The site on this zinc/iron-chelating domain-containing protein from a Rhodospirillaceae bacterium poses a mixed chemical problem. Acidic and basic side chains lie side by side between nonpolar patches, so a binder must cover hydrophobic surface without burying charges unpaired.

Target sequence: MTQDAPPPDLVADRDCGGCVECCRVLQINDEEIQKPSGKLCPENSGRGCGIYDRRPGVCRGWFCGWRKLDYLPEDARPDRSGVIVNTNREDDARNCFERHYVIVRGTRSGEDFRGPAAQAVIGALTQRSGLPVWLGFEDSKTLVHPREEIAHLVLNGHPPPAPLAREVAEWRERLGSM

Starting binder, a 77-residue helical minibinder: MTKEEKAYEFMRELKNYIEEYMGFDFGFDIDDEDLSFEEALDLFAEGLKRYYSRINPYRERYYEEDMDELDEILEEN

Modelled complex:
């Protein structure tokens, strides 16, 4: 008997329902499916993925952060919150804040981040994820946790001023263990 | 050190870092002999608020965090 790798632990009773935002917002570059960001995947009818059980490899292991992170609010499903949460790992990234991070992607515009559900998502991630938090829209992203001063100190190795010294030390340790 | 001396050290170190490396000018000299502590604190708070009130909506919480830490220093005995 052959089985696929087990899925990650998902939050009980969180399924996509009518949400199709990841199939619309996220880019897919796979041998079977090539789809630009912002355009609904051709295999999605608008009501869900029509090939869910046979998704290509890039989709099969992927789940949005709302389905994986139990500390995100129940109303943070992307079609309701306007944001998609994704965790990324890029071990060879030049910026150490880009190697293991969480990104909150606006689904429609840069104003998506202002909504109360989106703000609650960002707040929960900064408090609970233990990772750098980026806000992303289209092809750009901006680091929002840690604060710019801390990232600048860590990346440049300057002696931190006393008010920032604890947070700099915490991030240096955190990034060294990644 | 006194509470005020600790508060001056906090403000001076943060202000100096921001001015030297982050390209922002608070617009006052924290060591001006004509400023009272309360005047220096007000100018620092106003400058820090302007600094953190840039485009990223999440930066406003950093102003509150820094001012909370400063308040804790001033409440120590």
């Amino acid at each position: 008997m052959t089985q696929d790798a087990p899925p990650p632990d998902l939050v009980a009773d969180r399924d996509c329902g009518g949400c199709v935002e990841c199939c619309r917002v996220l880019q897919i570059n796979d041998e079977e499916i090539q789809k630009p960001s912002g355009k609904l995947c051709p295999e999605n009818s608008g009501r869900g993925c029509g090939i869910y059980d046979r998704r290509p490899g890039v989709c099969r292991g992927w789940f949005c952060g709302w389905r994986k992170l139990d500390y995100l609010p129940e109303d943070a499903r992307p079609d309701r919150s306007g944001v998609i949460v994704n965790t990324n790992r890029e071990d060879d990234a030049r910026n150490c804040f880009e190697r293991h991070y969480v990104i909150v992607r606006g689904t429609r515009s840069g104003e998506d981040f202002r909504g109360p559900a989106a703000q609650a998502v960002i707040g929960a991630l900064t408090q609970r994820s233990g990772l750098p938090v980026w806000l992303g829209f289209e092809d750009s992203k901006t680091l929002v946790h840690p604060r710019e001063e801390i990232a600048h100190l860590v990346l440049n190795g300057h002696p931190p001023p006393a008010p920032l010294a604890r947070e700099v030390a915490e991030w240096r340790e955190r990034l060294g263990s990644m | 050190m006194t509470k005020e001396e600790k508060a001056y050290e906090f403000m001076r170190e943060l202000k100096n870092y921001i001015e030297e490396y982050m390209g922002f000018d608070f617009g006052f000299d924290i060591d001006d002999e004509d400023l009272s502590f309360e005047e220096a604190l007000d100018l620092f708070a106003e400058g820090l608020k302007r600094y953190y009130s840039r485009i990223n909506p999440y930066r406003e919480r950093y102003y509150e965090e820094d001012m909370d830490e400063l308040d804790e220093i001033l409440e120590e005995n």

All structures and binding effects described here, however plausible, are computed predictions and have not been measured. Each mutant is made from, and compared with, the template, meaning the best design so far.

## Mutant 1

The binder receives F10->Y, Y52->F, P57->R and R61->H. In the template, F10 rests on target P163 and Y52 hydrogen-bonds to target R147, while P57 grazes target R114 and R61 grazes target T126 and H145.

This mutant is predicted to be strongly affinity-lowering and is set aside. It has no reliable bound structure, so contacts cannot explain the result. Loss of the Y52 hydroxyl is one possible cause.

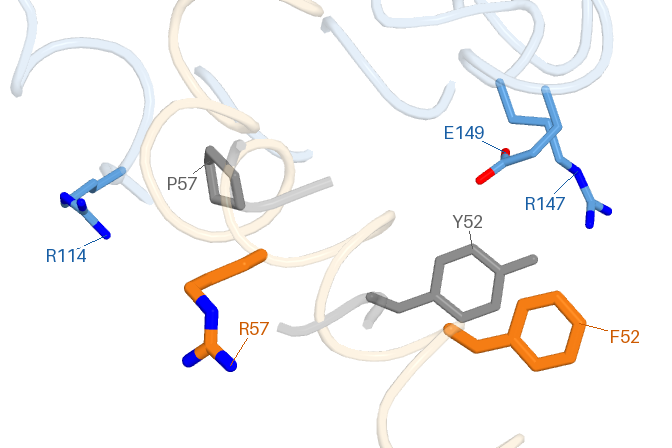
Y52->F and P57->R are overlaid on the template pose near target R114, R147 and E149, with old side chains gray, new ones orange and target residues blue. Only one of the repeated predictions is pictured each time, with dashes for its possible hydrogen bonds; the text counts only contacts that most of the models share.

## Mutant 2

L14->K replaces a leucine in binder helix 1 that lies against target L164. The mutant is predicted to show weaker binding than the template, which is kept. Its placement is uncertain, but a charge probably suits this nonpolar contact poorly.

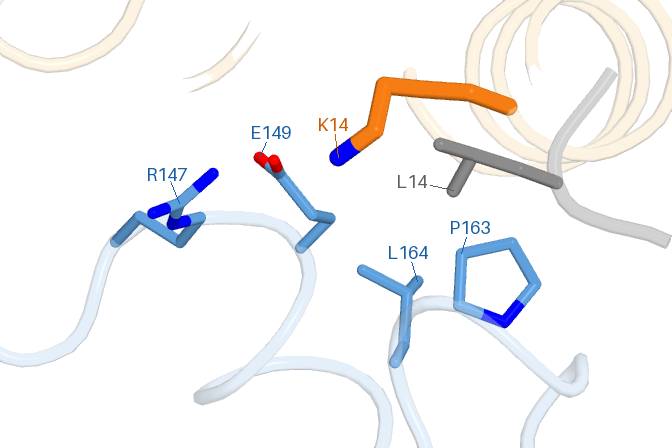
L14->K is shown with target R147, E149, P163 and L164.

## Mutant 3

The binder is changed by Y21->V, N56->D, R61->N and L70->I. Y21 sits against target H152 and H158, N56 and R61 only brush the target, and L70 makes no lasting contact.

No net effect on binding is predicted, and the template stays. V21 grazes target H152, and the other new residues have no stable partner. Added packing by binder L14 and Y17 may offset what is lost.

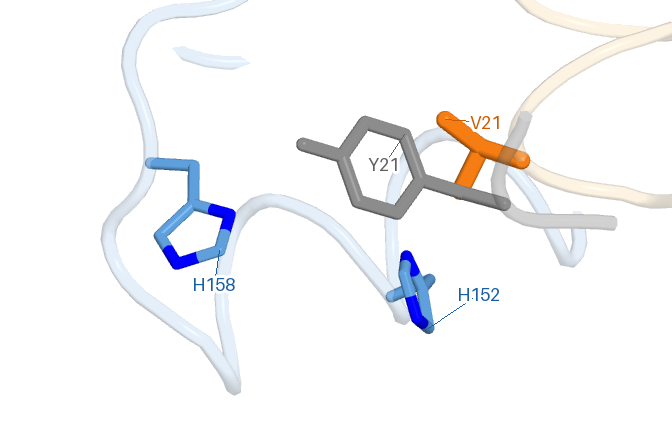
Y21->V is shown beside target H152 and H158.

## Mutant 4

Y21->H alone alters the helix 1 ring that meets target H152 and H158. As modelled, the mutant binds about as strongly as the template and is not adopted. Histidine keeps both contacts. Together with the valine result, this suggests that position 21 is permissive.

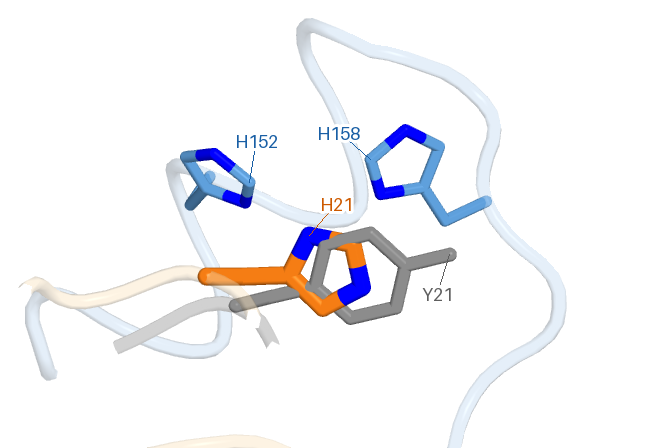
Y21->H is shown beside target H152 and H158.

## Mutant 5

This mutant combines F10->L, L14->M, Y52->F and Y62->W. Binder F10, L14 and Y52 contact target P163, L164 and R147, respectively. Y62 lies along target R147 and hydrogen-bonds to its backbone and that of V144.

Once these changes are introduced, the predicted interaction weakens sharply, and the template is retained. No dependable complex emerges to assign blame. Y52->F is shared with mutant 1, which makes it a suspect without isolating it.

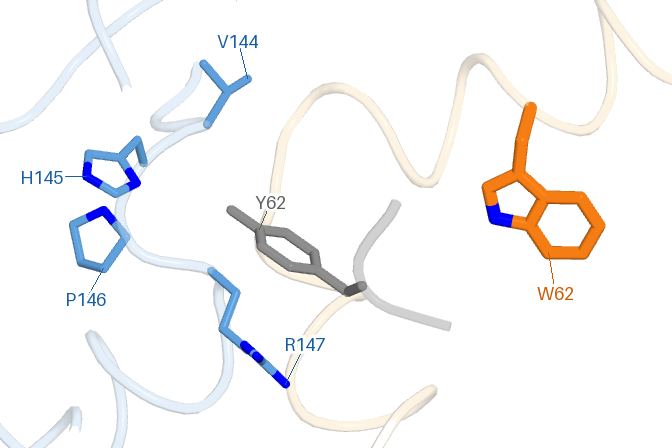
Y62->W is overlaid on the template pose near target V144, H145, P146 and R147.

## Mutant 6

I55->K replaces a binder loop residue that has no consistent contact with the target. The change is predicted to be strongly affinity-enhancing, and the mutant becomes the template. K55 lies against target E148 and forms a salt bridge with it. The long, positive side chain probably gives an idle position both the reach and the charge to engage this acid.

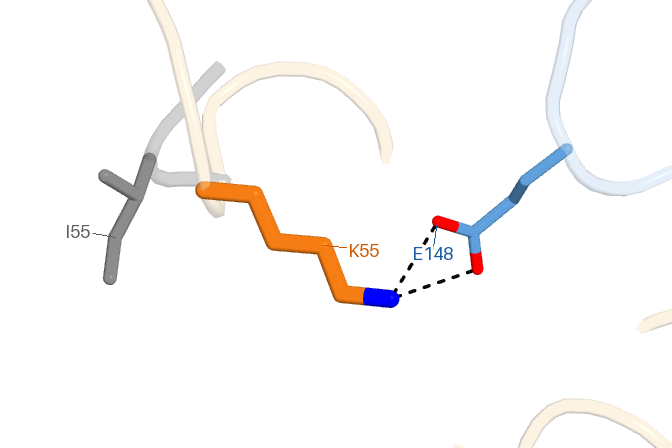
I55->K is shown with target E148.

## Mutant 7

M22->Y changes a helix 1 methionine that touches target E148, E149 and H152. The mutant is expected to show stronger binding than the template and replaces it.

Y22 packs against target E149 and H152 and hydrogen-bonds to H152. Binder Y17 trades its own bond to H152 for one to the target E149 backbone. A ring with a polar tip seems to suit this partly polar surface better than methionine does.

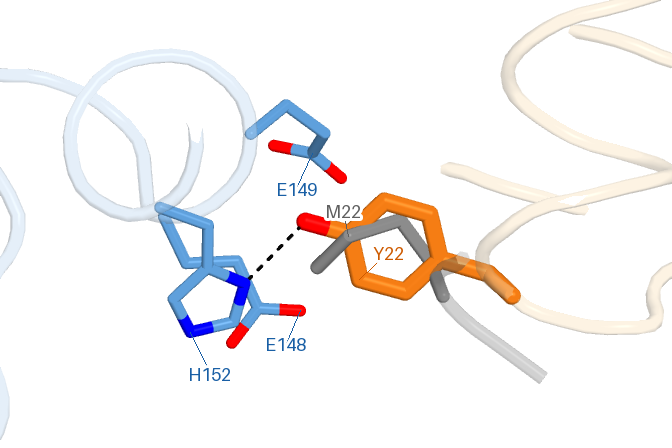
M22->Y is shown with target E148, E149 and H152.

## Mutant 8

The binder is changed by D66->L, at a helix 3 aspartate that forms a salt bridge with target R147. The predicted consequence is impaired binding, so the template stands.

L66 only skims target R147 and P163, and binder E65 also loses its salt bridge to R147. New contacts from binder Y52 apparently cannot make up for the lost charge pairing.

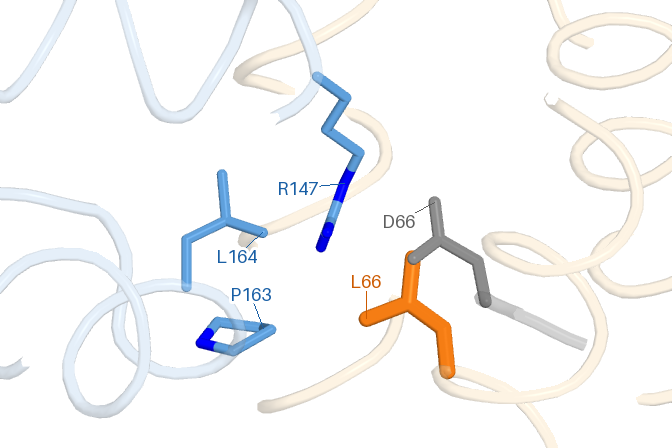
D66->L is shown with target R147, P163 and L164.

## Mutant 9

Y58->W enlarges a helix 3 ring resting on target I122 and V144. The mutant's computed binding roughly matches that of the template, which is kept. W58 preserves both contacts and reaches target Q119, so either aromatic residue appears adequate here.

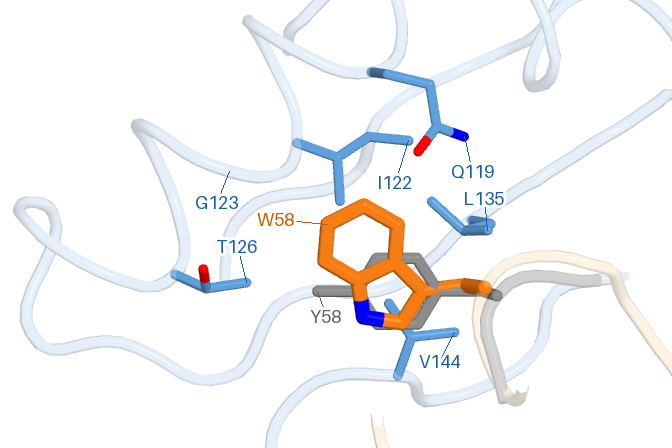
Y58->W is shown among target residues including Q119, I122 and V144.

## Mutant 10

N56->W, Y58->W, R61->Q and D66->L are made together. In the template, N56 brushes target T142 and R61 brushes target G123 and T126. Y58 rests on target I122 and V144, and D66 pairs with target R147.

With these changes the predicted interaction strengthens, and all four enter the template. W56 extends from the loop across target F113, R114, Q119 and L135. W58 hydrogen-bonds to target Q119 and covers I122, G123, T126 and V144. Q61 hydrogen-bonds to target T126, while L66 makes only glancing contacts.

Alone, Y58->W is neutral and D66->L unfavorable, so the gain probably depends on W56, Q61 or cooperation among the changes. Burial of nonpolar surface by the two tryptophans is a plausible explanation.

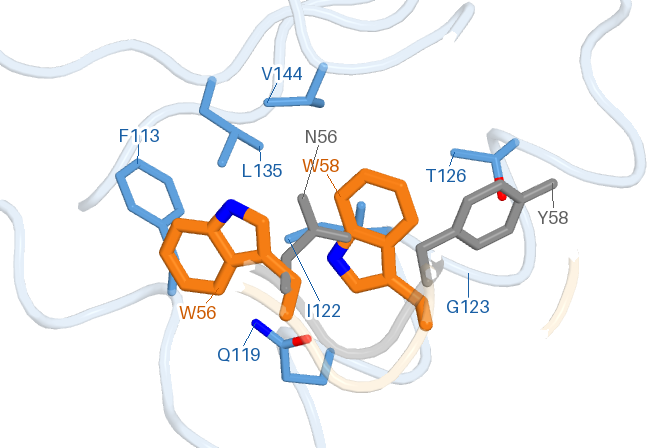
Y58->W and N56->W are shown near target F113, Q119, I122, T126 and L135, with the previous binder overlaid on the new pose.

## Mutant 11

The changes are Y17->K, P57->K, Q61->G and E69->R. Binder Y17 nestles against target L153, P161 and L164, and P57 touches target Q119. Q61 bonds to target T126, and E69 forms a salt bridge with target R166.

The set is predicted to be strongly affinity-lowering and is dropped. No trustworthy pose shows why. Charge on a nonpolar patch, repulsion from target R166 and a helix loosened by glycine could each contribute.

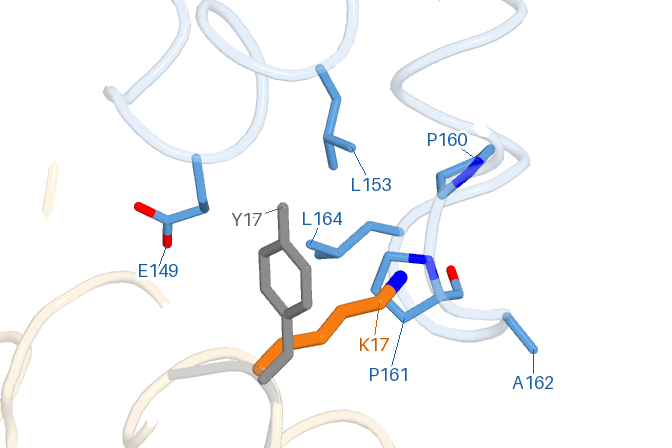
Y17->K is overlaid on the template pose near target E149, L153, P161 and L164.

## Mutant 12

Y62->T shortens a helix 3 residue that hydrogen-bonds to target H145 and lies against H145 and R147. The mutant is expected to show far weaker binding, so the template keeps Y62.

T62 retains only the contact with target R147. Binder W58 also loses target G123 and T126, and Q61 switches from target T126 to Q127. The tyrosine thus seems both to grip the target and to position its neighbors.

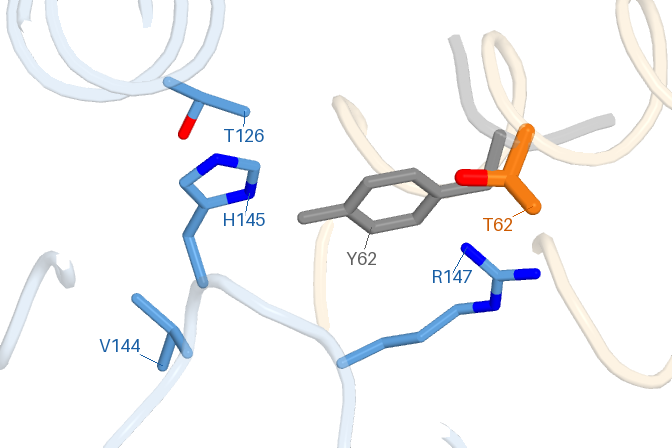
Y62->T is shown with target T126, V144, H145 and R147.

## Mutant 13

The binder is changed by L14->F, Y22->R, K55->W and L66->I. L14 rests on target P163 and L164, Y22 engages target E148, E149 and H152, K55 pairs with target E148, and L66 is peripheral.

Severe impairment of binding is predicted, and the template stays. F14 keeps the leucine's partners and I66 remains marginal, but R22 touches only target E148 and W55 merely grazes target R114. Loss of the K55 salt bridge and the Y22 hydrogen bond is the likely cause, though neither is isolated here.

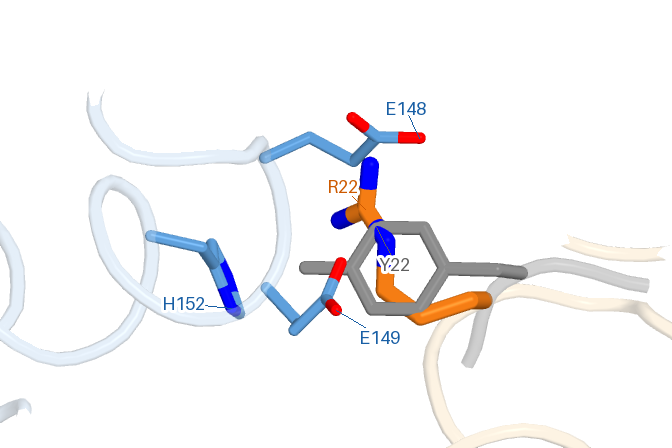
Y22->R is shown with target E148, E149 and H152.

## Mutant 14

F10->Y adds a hydroxyl to the helix 1 ring on target P163. Modelled binding is about as strong as the template's, and the change is not adopted. Y10 keeps the same contact. This suggests that mutant 1 suffers from its other changes, although its template differs.

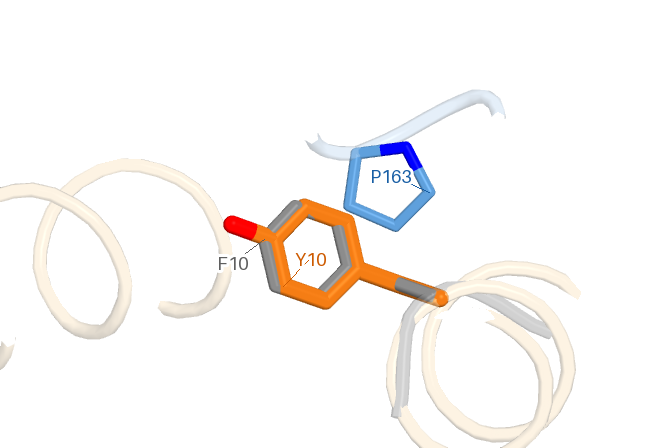
F10->Y is shown against target P163.

## Mutant 15

E13->D shortens a helix 1 acid that hydrogen-bonds to the target A162 backbone and touches P163. Once it is introduced, the predicted interaction persists essentially unaltered, and the template is kept. D13 still touches target P163 but loses the hydrogen bond, which probably contributes little.

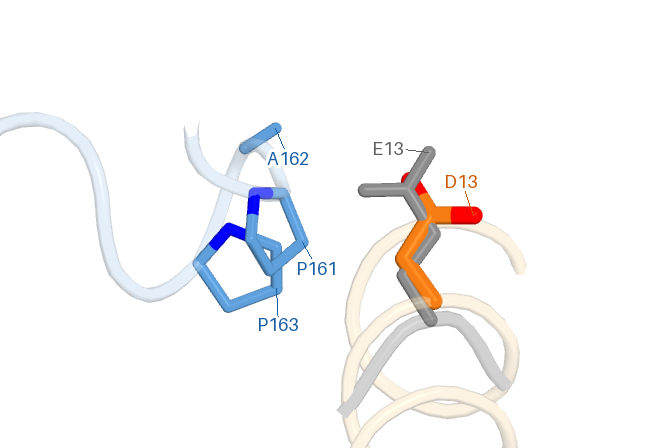
E13->D is shown with target P161, A162 and P163.

## Final design and site preferences

The best design is mutant 10, which carries M22->Y, I55->K, N56->W, Y58->W, R61->Q and D66->L. It is predicted to bind far better than the starting binder, through a confidently modelled interface.

Final sequence: MTKEEKAYEFMRELKNYIEEYYGFDFGFDIDDEDLSFEEALDLFAEGLKRYYSRKWPWREQYYEELMDELDEILEEN

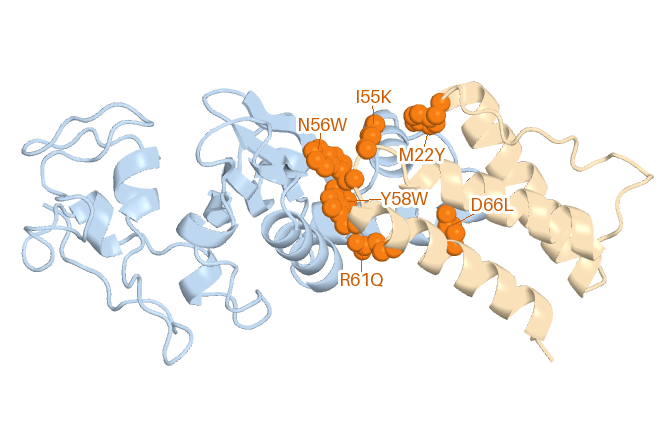
The final complex shows the target in pale blue and the binder in pale orange, with side chains that differ from the start as orange spheres.

The predictions most clearly favor a lysine at binder position 55 facing target E148, a tyrosine at 22 against target E149 and H152, and a tyrosine at 62 along target H145 and R147. Tryptophans at 56 and 58 with glutamine at 61 are favored as a group, covering the target surface around F113, I122 and T126. Binder positions 10, 14 and 17 supply nonpolar or aromatic packing around target P161, P163 and L164, while 13 and 21 tolerate the substitutions tried.

The predictions disfavor a positive charge at 14, a small residue in place of Y62, and removal of the acid at 66 without compensating changes. Combined mutants suggest, less firmly, that a binder should also avoid losing the Y17 ring, the Y52 hydroxyl or the acid at 69 that faces target R166.